The starting design was an antibody Fv that sat against the strands and neighbouring loops of its target, a von Hippel-Lindau disease tumour suppressor beta domain-containing protein from Micromonospora.

The target sequence was: MRSTGGGRSTYVDFVNARRERVVVYWLDWDGRRRQYRTLGPGESYRQQTYVGHPWVVTNDRGWALACFQPEPETRRAVVR

The starting design was: VH: QVQLQESGPGLVKPSQTLSLTCSFSGFSDPIDVHIMGWIRQPSGKGLEWLAYIFGDDSTKYNPSLKSRLTISKDTSKNQVSLKITSVTAADTAVYFCARVNLLVLDYWGQGTLVTVSS VL: DIQMTQSTSSLSASVGDRVTITCRASQRIGYGFAWYQQKPGKAVKLLIYYTSRLQSGVPSRFSGSGSGTDYTLTISSLQQEDFATYFCQQIYDYPFTFGQGTKLEIK

Backbone model:
């Protein structure tokens, strides 16, 4: 998965519903992981992004837990 | 309304440390939500990217200056700081802070001039 | 490092003209490209991001495009307030480099 030339600006509300720390990555135009944030258990934050710009959330070992596609409306992205 | 304002010493002597601060206001989120950056422009010259600091305090530096640069932030004050050690006349420039949205510099401060001169 | 080249350092035009400013990357950078406007004593302003996306609040007379390694900023009908220096930037790989600028002067 990789980012495109970009749709409209939007937000994703990342929520770490796991008991362990997670790492939030933006997947760039080549699908490369660019780290944006770490979240401790129960933490959340709002991320500005664009439609067509996928995100991956991993555990501390780099294992992908979920992938999120931004939508025109702000959506919660809950990692369980 | 979103504002970024740089503050710096104006004049610094060679071999000293240049310290800059950027104050961040008008955003709906605390500064630790945002990626912040520093860019400089020597007089009559182009722009040079210096450093980014991420919400989790991780950093990226321009490799040409990496050993001399330190970027940091103070979330309680909504401030981002840059230090450049061992300055020379080549570090004379206007220094800008900026907010970064997926690598795009969407809001810039007005800039502050720093002159390195004995 | 990726080099960004603006071959024209200064360009003169009249109000109402169609103006095109070019920038060339030393390698393919895809959508990792932006245009900025700089006026003396003022904050730099983002115009175009990801090659062709118009930043909010930027007049629709500004547009951007790219083909291969060549990128353009177009002002369809130049206004007096468009007197400025225009910089391109690649945001594909660190370090994120800028072109040297094109100063647009109004006749």
């Amino acid at each position: 998965m990789r980012s495109t030339g970009g749709g409209r600006s939007t937000y994703v509300d990342f929520v770490n519903a796991r008991r362990e720390r997670v790492v939030v990555y933006w997947l760039d135009w080549d699908g490369r992981r660019r780290q944006y944030r770490t979240l401790g258990p129960g933490e959340s934050y709002r991320q500005q992004t664009y439609v067509g710009h996928p995100w991956v959330v991993t555990n501390d070992r780099g294992w992908a837990l979920a992938c999120f596609q931004p939508e025109p409306e702000t959506r919660r992205a809950v990692v369980r | 309304q979103v504002q970024l304002q740089e503050s710096g010493p104006g004049l610094v002597k060679p071999s000293q440390t240049l310290s800059l601060t950027c104050s961040f206001s008008g955003f709906s989120d605390p500064i630790d939500v945002h990626i912040m950056g520093w860019i400089r422009q020597p007089s009559g010259k182009g722009l040079e990217w210096l450093a980014y600091i991420f919400g989790d305090d991780s950093t990226k530096y321009n490799p040409s200056l990496k050993s001399r640069l330190t970027i940091s932030k103070d979330t309680s004050k909504n401030q981002v700081s840059l230090k450049i050690t061992s300055v020379t006349a080549a570090d004379t420039a206007v220094y800008f802070c900026a907010r970064v949205n997926l690598l795009v510099l969407d809001y810039w401060g007005q800039g502050t001039l720093v002159t390195v001169s004995s | 490092d990726i080099q960004m080249t603006q071959s024209t350092s200064s360009l003169s035009a009249s109000v109402g003209d169609r103006v095109t400013i070019t920038c060339r990357a030393s390698q393919r950078i895809g959508y990792g490209f932006a245009w900025y406007q700089q006026k003396p004593g003022k904050a730099v302003k983002l115009l175009i991001y990801y090659t062709s996306r118009l930043q909010s609040g930027v007049p629709s007379r500004f547009s951007g495009s790219g083909s291969g390694t060549d990128y353009t900023l177009t002002i369809s009908s130049l206004q007096q307030e468009d007197f400025a220096t225009y910089f391109c930037q690649q945001i594909y790989d660190y370090p994120f480099t800028f072109g040297q600028g094109t100063k647009l002067e109004i006749k």

Numbering here is sequential along each chain. Heavy-chain L102 and L103 lay against target W26 and nearby aromatics, while the light chain reached target W29, D30 and R32. All structures and binding outcomes were computer predictions, with nothing measured.

The first candidate combined heavy-chain V to E at position 33 with light-chain Y to H at position 92. The valine had grazed target R37 and R46; the tyrosine had hydrogen-bonded to target D30 and, through backbone, R32 and R34. Predicted binding was about the same, so the parent stayed. Neither new residue held a steady contact, leaving the tolerance unexplained.

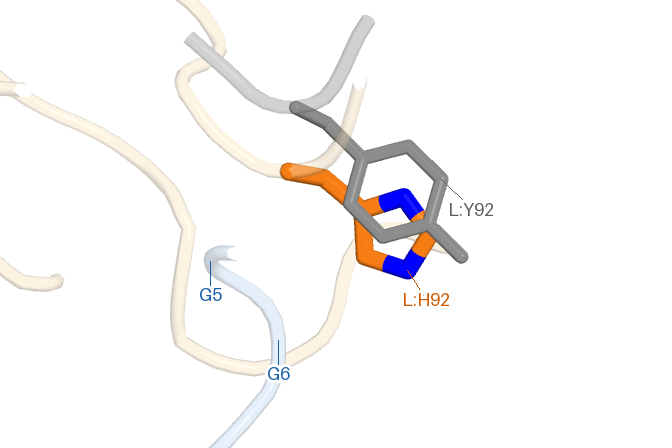
Light-chain Y to H at position 92 near target G5 and G6, old binder overlaid on the new pose, with the old side chain gray, the new orange and the target blue. These views use one predicted model apiece and draw its polar contacts as dashes; the description keeps to bonds found in a majority of the models.

Next came heavy-chain L to H at position 102, in CDR-H3, where leucine had nestled among target W26, Y36, T49, Y50, H53 and W55. This candidate came out ahead in the prediction and became the parent. Histidine kept part of that packing and hydrogen-bonded to target T49, suggesting that this aromatic pocket welcomed a ring with polar atoms.

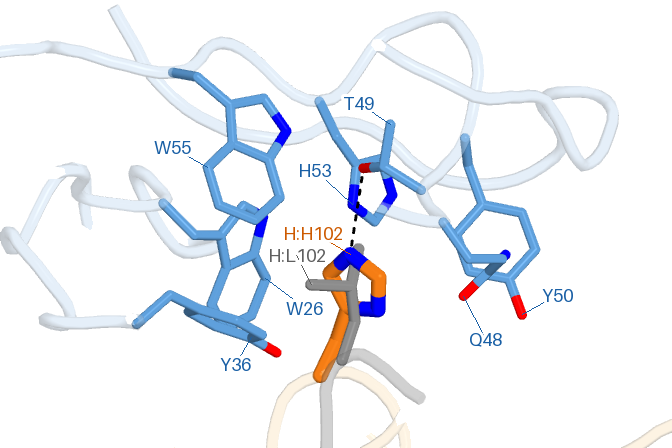
Heavy-chain L to H at position 102, among target W26, T49 and Y50.

In CDR-H2, heavy-chain F to Y at position 54 altered a ring resting on target Y36. The mutation was predicted to weaken binding. Tyrosine rested on the same residue, so the contacts offered no explanation.

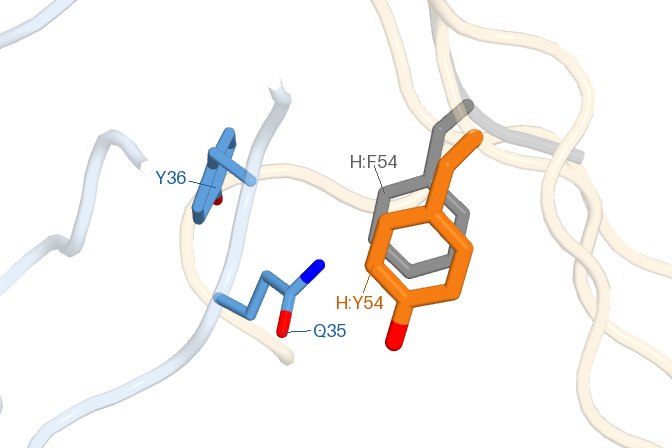
Heavy-chain F to Y at position 54, beside target Q35 and Y36.

Nearby, heavy-chain D to W at position 56 replaced an aspartate that lay against target R37 and hydrogen-bonded to the T38 backbone. It came out far behind in the prediction. Tryptophan only brushed the arginine, probably a poor substitute for a compact acid beside a positive charge.

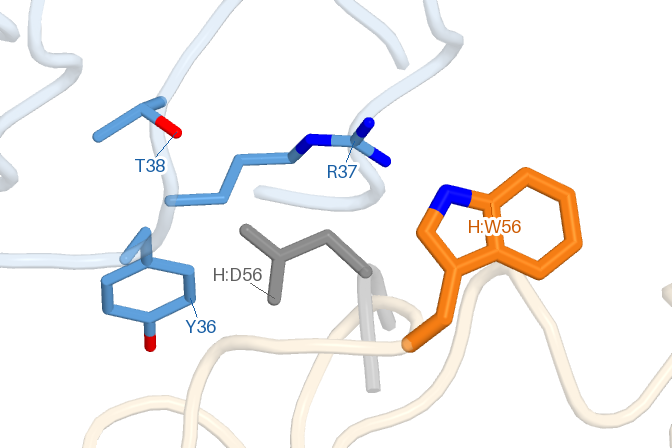
Heavy-chain D to W at position 56, near target R37 and T38.

Light-chain I to Y at position 91 changed a CDR-L3 residue with a backbone hydrogen bond to target R34. Predicted binding weakened. Tyrosine leaned on target W29 but lost that bond, perhaps because its bulk displaced the backbone.

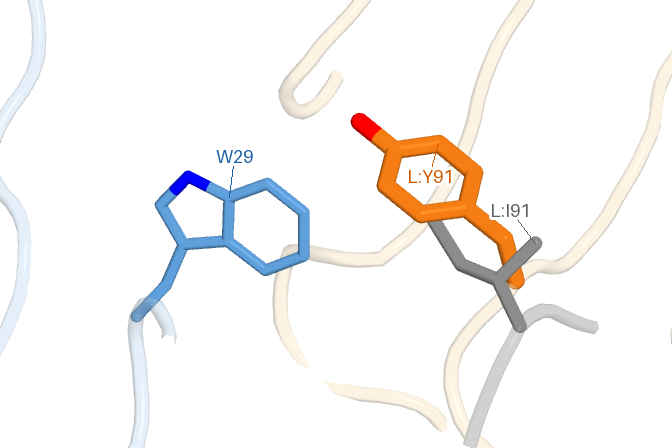
Light-chain I to Y at position 91, beside target W29.

In CDR-L1, light-chain G to E at position 30 replaced a glycine that skimmed target D30. This was predicted to impair binding severely. The pose shifted, glutamate only grazed target W29, and light-chain I91 lost its bond to target R34. Repulsion from target D30 was a plausible cause.

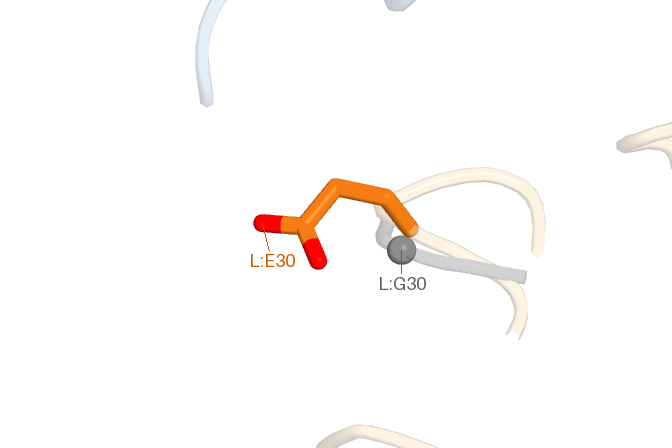
Light-chain G to E at position 30, old binder overlaid on the new pose, with no target residue near enough to draw.

Two heavy-chain mutations followed together, V to Y at position 33 and L to E at position 103. Valine had scarcely reached target Q47 and Q48, while leucine had lain against target W26 and R34. The pair was predicted to strengthen binding and was carried forward. Tyrosine settled on target Y45; glutamate kept the W26 contact, formed a salt bridge with target R34 and hydrogen-bonded to target Y36. Added packing, charge pairing or both could have helped.

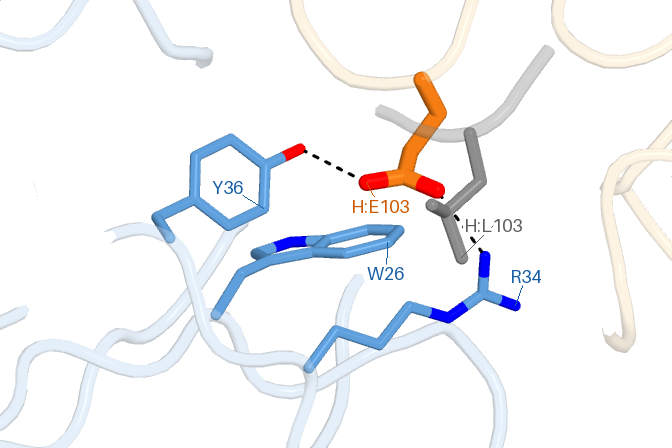
Heavy-chain L to E at position 103, among target W26, R34 and Y36.

On that parent, light-chain F to L at position 96 shrank a side chain that just reached target R34. The prediction was essentially level, and the parent stayed. Leucine had no lasting contact, suggesting that the ring had contributed little.

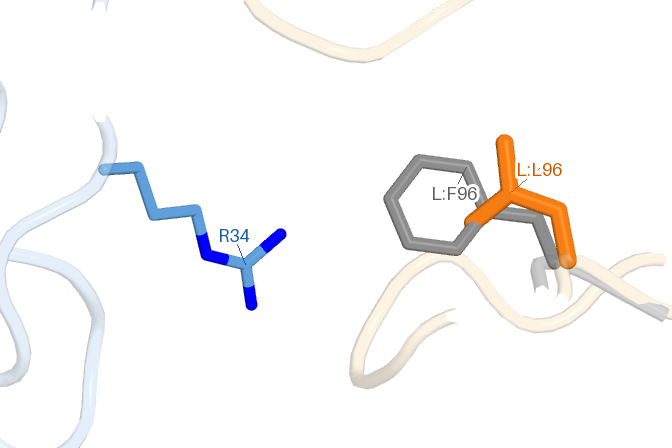
Light-chain F to L at position 96, near target R34.

Another candidate joined heavy-chain D to Q at position 32 with light-chain I to Q at position 91. The old residues had made backbone hydrogen bonds to target R37 and R34, respectively, and isoleucine had also touched target W29. Predicted binding weakened sharply. Of those contacts only the R34 bond survived, and heavy-chain Y33 left target Y45. Either mutation could have been responsible.

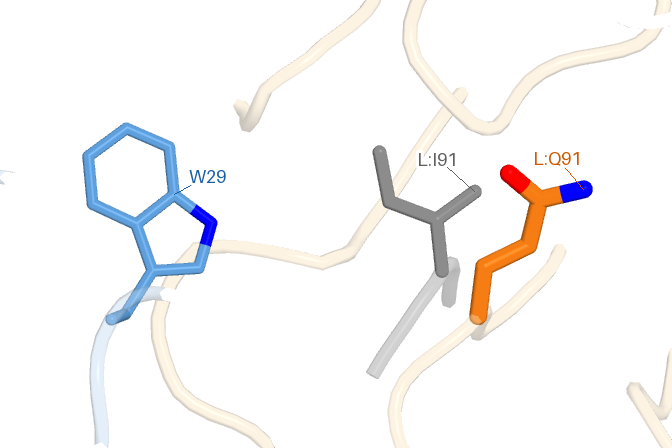
Light-chain I to Q at position 91, beside target W29.

Heavy-chain D to S at position 56 revisited the aspartate, which now lay against target R37 and T38 and hydrogen-bonded to the latter. The candidate came out behind in the prediction. Serine held no steady contact. With both larger and smaller replacements trailing, aspartate's charge and reach seemed to matter.

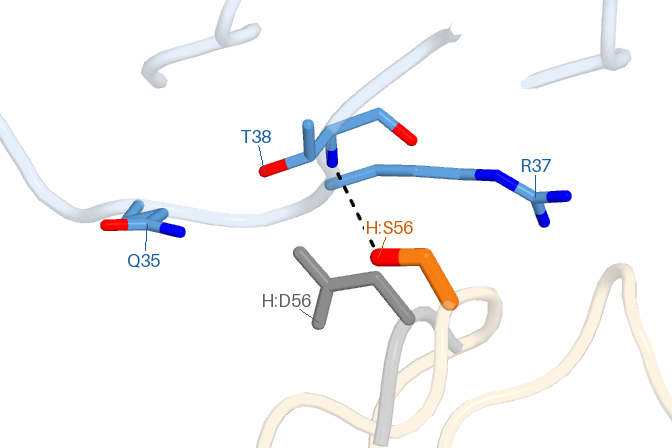
Heavy-chain D to S at position 56, near target Q35, R37 and T38.

Then heavy-chain Y to L at position 33 accompanied heavy-chain H to P at position 102. Tyrosine had rested on target Y45, and histidine had hydrogen-bonded to target Y36 and T49. Together they were predicted to impair binding greatly. Leucine lost touch, while proline met only target W26 and Y36. Proline cannot supply histidine's side-chain hydrogen bonds, although lost packing at either position may also have counted.

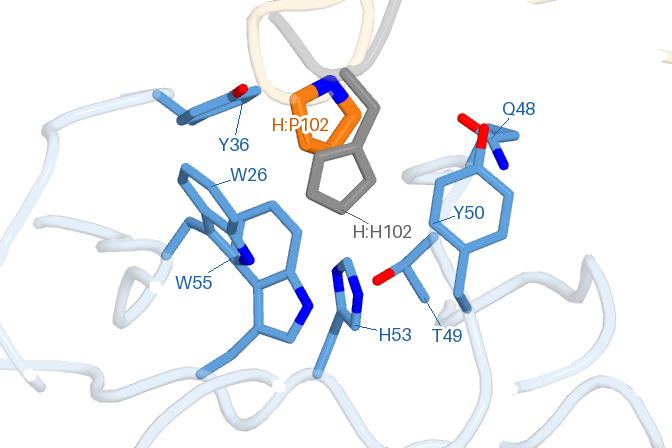
Heavy-chain H to P at position 102, among target W26, Y36 and T49.

Back in CDR-L1 came light-chain G to S at position 30 and Y to K at position 31. Glycine had no regular partner, and tyrosine had leaned on target W29. The mutations were predicted to improve binding, and both entered the parent. Serine brushed target W29 and D30, while lysine kept the tryptophan contact. Positive charge near target D30 might have helped, but the contacts changed too little to say.

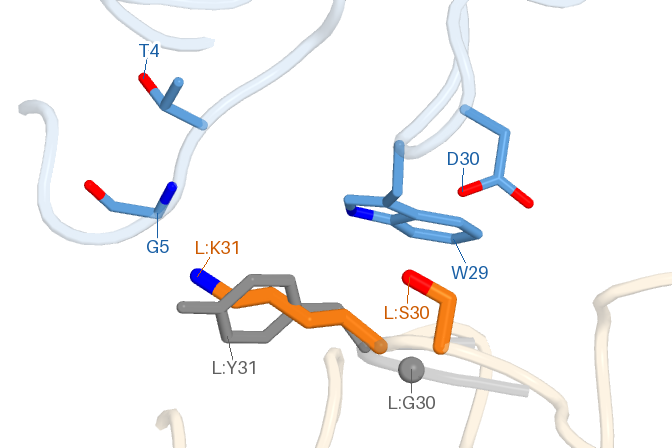
Light-chain G to S at position 30 and Y to K at position 31, near target W29 and D30.

The next candidate restored two starting residues, through heavy-chain E to L at position 103 and light-chain K to Y at position 31. Glutamate had engaged target W26, R34 and Y36, and lysine target W29. It fell far behind in the prediction. Each replacement touched only its target tryptophan. Losing the salt bridge and hydrogen bond probably hurt, though neither reversal was tested alone.

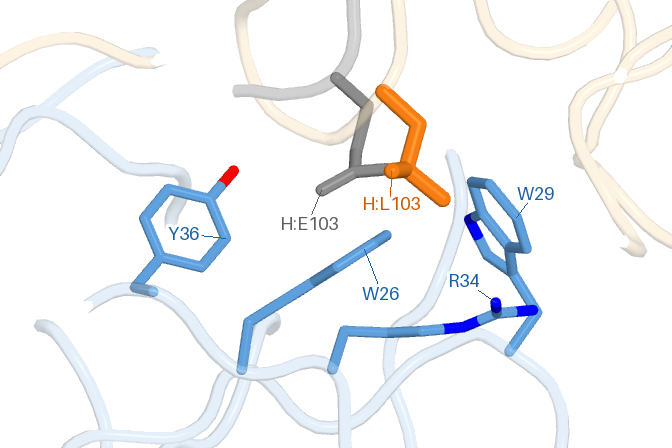
Heavy-chain E to L at position 103, among target W26, R34 and Y36.

Light-chain Y to F at position 92 removed the hydroxyl from a residue that hydrogen-bonded to target D30 and, through backbone, R32 and R34. Binding was predicted to weaken greatly, and the complex could not be placed reliably. The hydroxyl may have mattered here, but the earlier histidine candidate had lost these contacts without an overall penalty, so the cause remained uncertain.

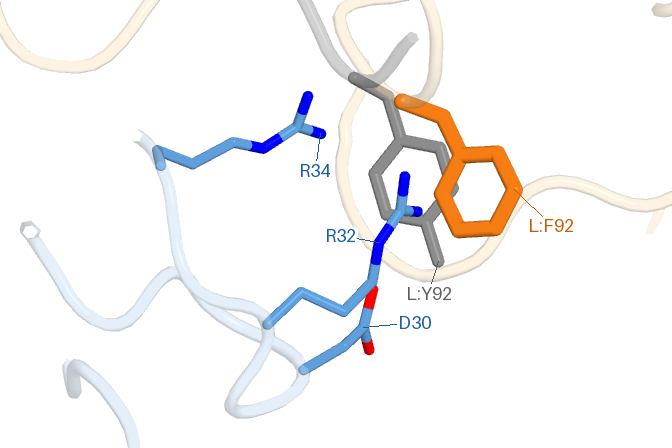
Light-chain Y to F at position 92, near target D30, R32 and R34.

Heavy-chain G to L at position 55 was paired with light-chain I to E at position 91. Glycine had grazed target Y36, and isoleucine had contacted target W29 and R34. The prediction put this candidate far behind. No dependable pose emerged, so crowding in CDR-H2 or an acid beside the tryptophan could only be guesses.

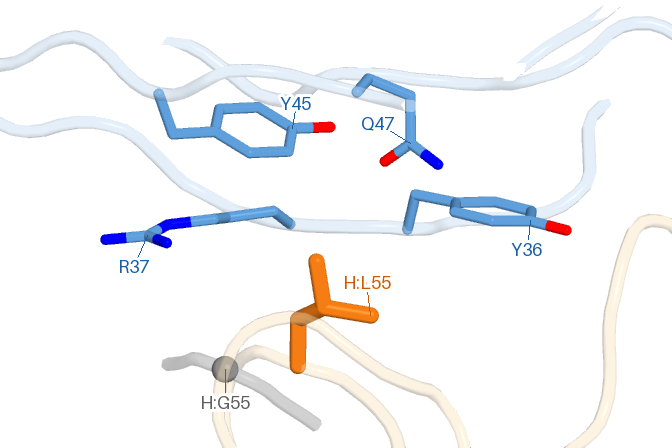
Heavy-chain G to L at position 55, near target Y36, R37 and Y45.

In CDR-L2, light-chain R to H at position 53 replaced an arginine that hydrogen-bonded to the target G7 backbone and lay against target Y50. This was predicted to impair binding markedly. Histidine instead met target T4, G5 and G6, while heavy-chain H102 and E103 lost side-chain hydrogen bonds to target Y36. The shorter residue may have altered how the whole Fv sat.

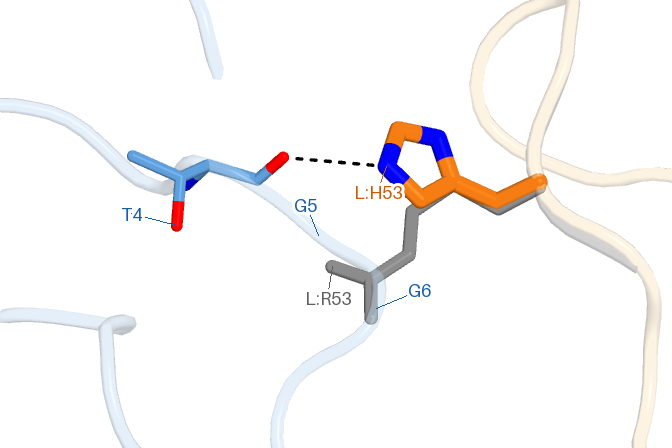
Light-chain R to H at position 53 near target T4, G5 and G6, old binder overlaid on the new pose.

The best design therefore carried heavy-chain Y33, H102 and E103 with light-chain S30 and K31. It came out far ahead of the start in the prediction, with a confidently modelled interface.

Its sequence was: VH: QVQLQESGPGLVKPSQTLSLTCSFSGFSDPIDYHIMGWIRQPSGKGLEWLAYIFGDDSTKYNPSLKSRLTISKDTSKNQVSLKITSVTAADTAVYFCARVNHEVLDYWGQGTLVTVSS VL: DIQMTQSTSSLSASVGDRVTITCRASQRISKGFAWYQQKPGKAVKLLIYYTSRLQSGVPSRFSGSGSGTDYTLTISSLQQEDFATYFCQQIYDYPFTFGQGTKLEIK

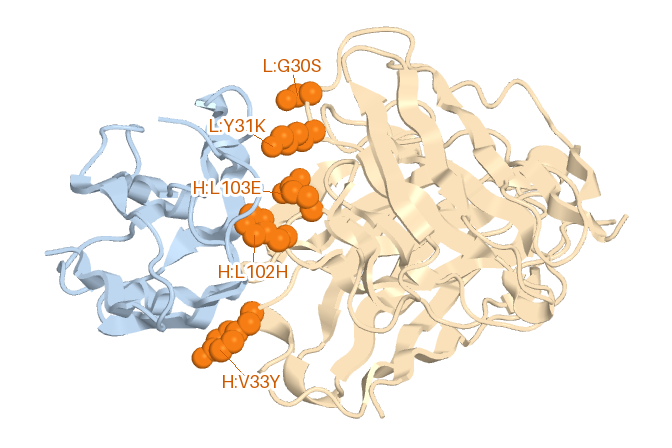
The final complex, target pale blue and binder pale orange, with side chains that differ from the start as orange spheres.

So what did this target want? At the centre, the predictions favored a hydrogen-bonding ring at heavy-chain 102, among the target's aromatics. As a pair, they favored an acid at heavy-chain 103 facing target R34 and an aromatic at heavy-chain 33 on target Y45. Serine and lysine at light-chain 30 and 31, near target W29 and D30, were likewise favored together.

Around these, the predictions favored keeping heavy-chain F54 on target Y36, the short acid of heavy-chain D56 beside target R37, and the long side chain of light-chain R53, along with light-chain I91 and Y92 by target R34. They argued against an acid at light-chain 30, a bulky ring at light-chain 91, and mutations that gave up the hydrogen bonds between CDR-H3 and the target.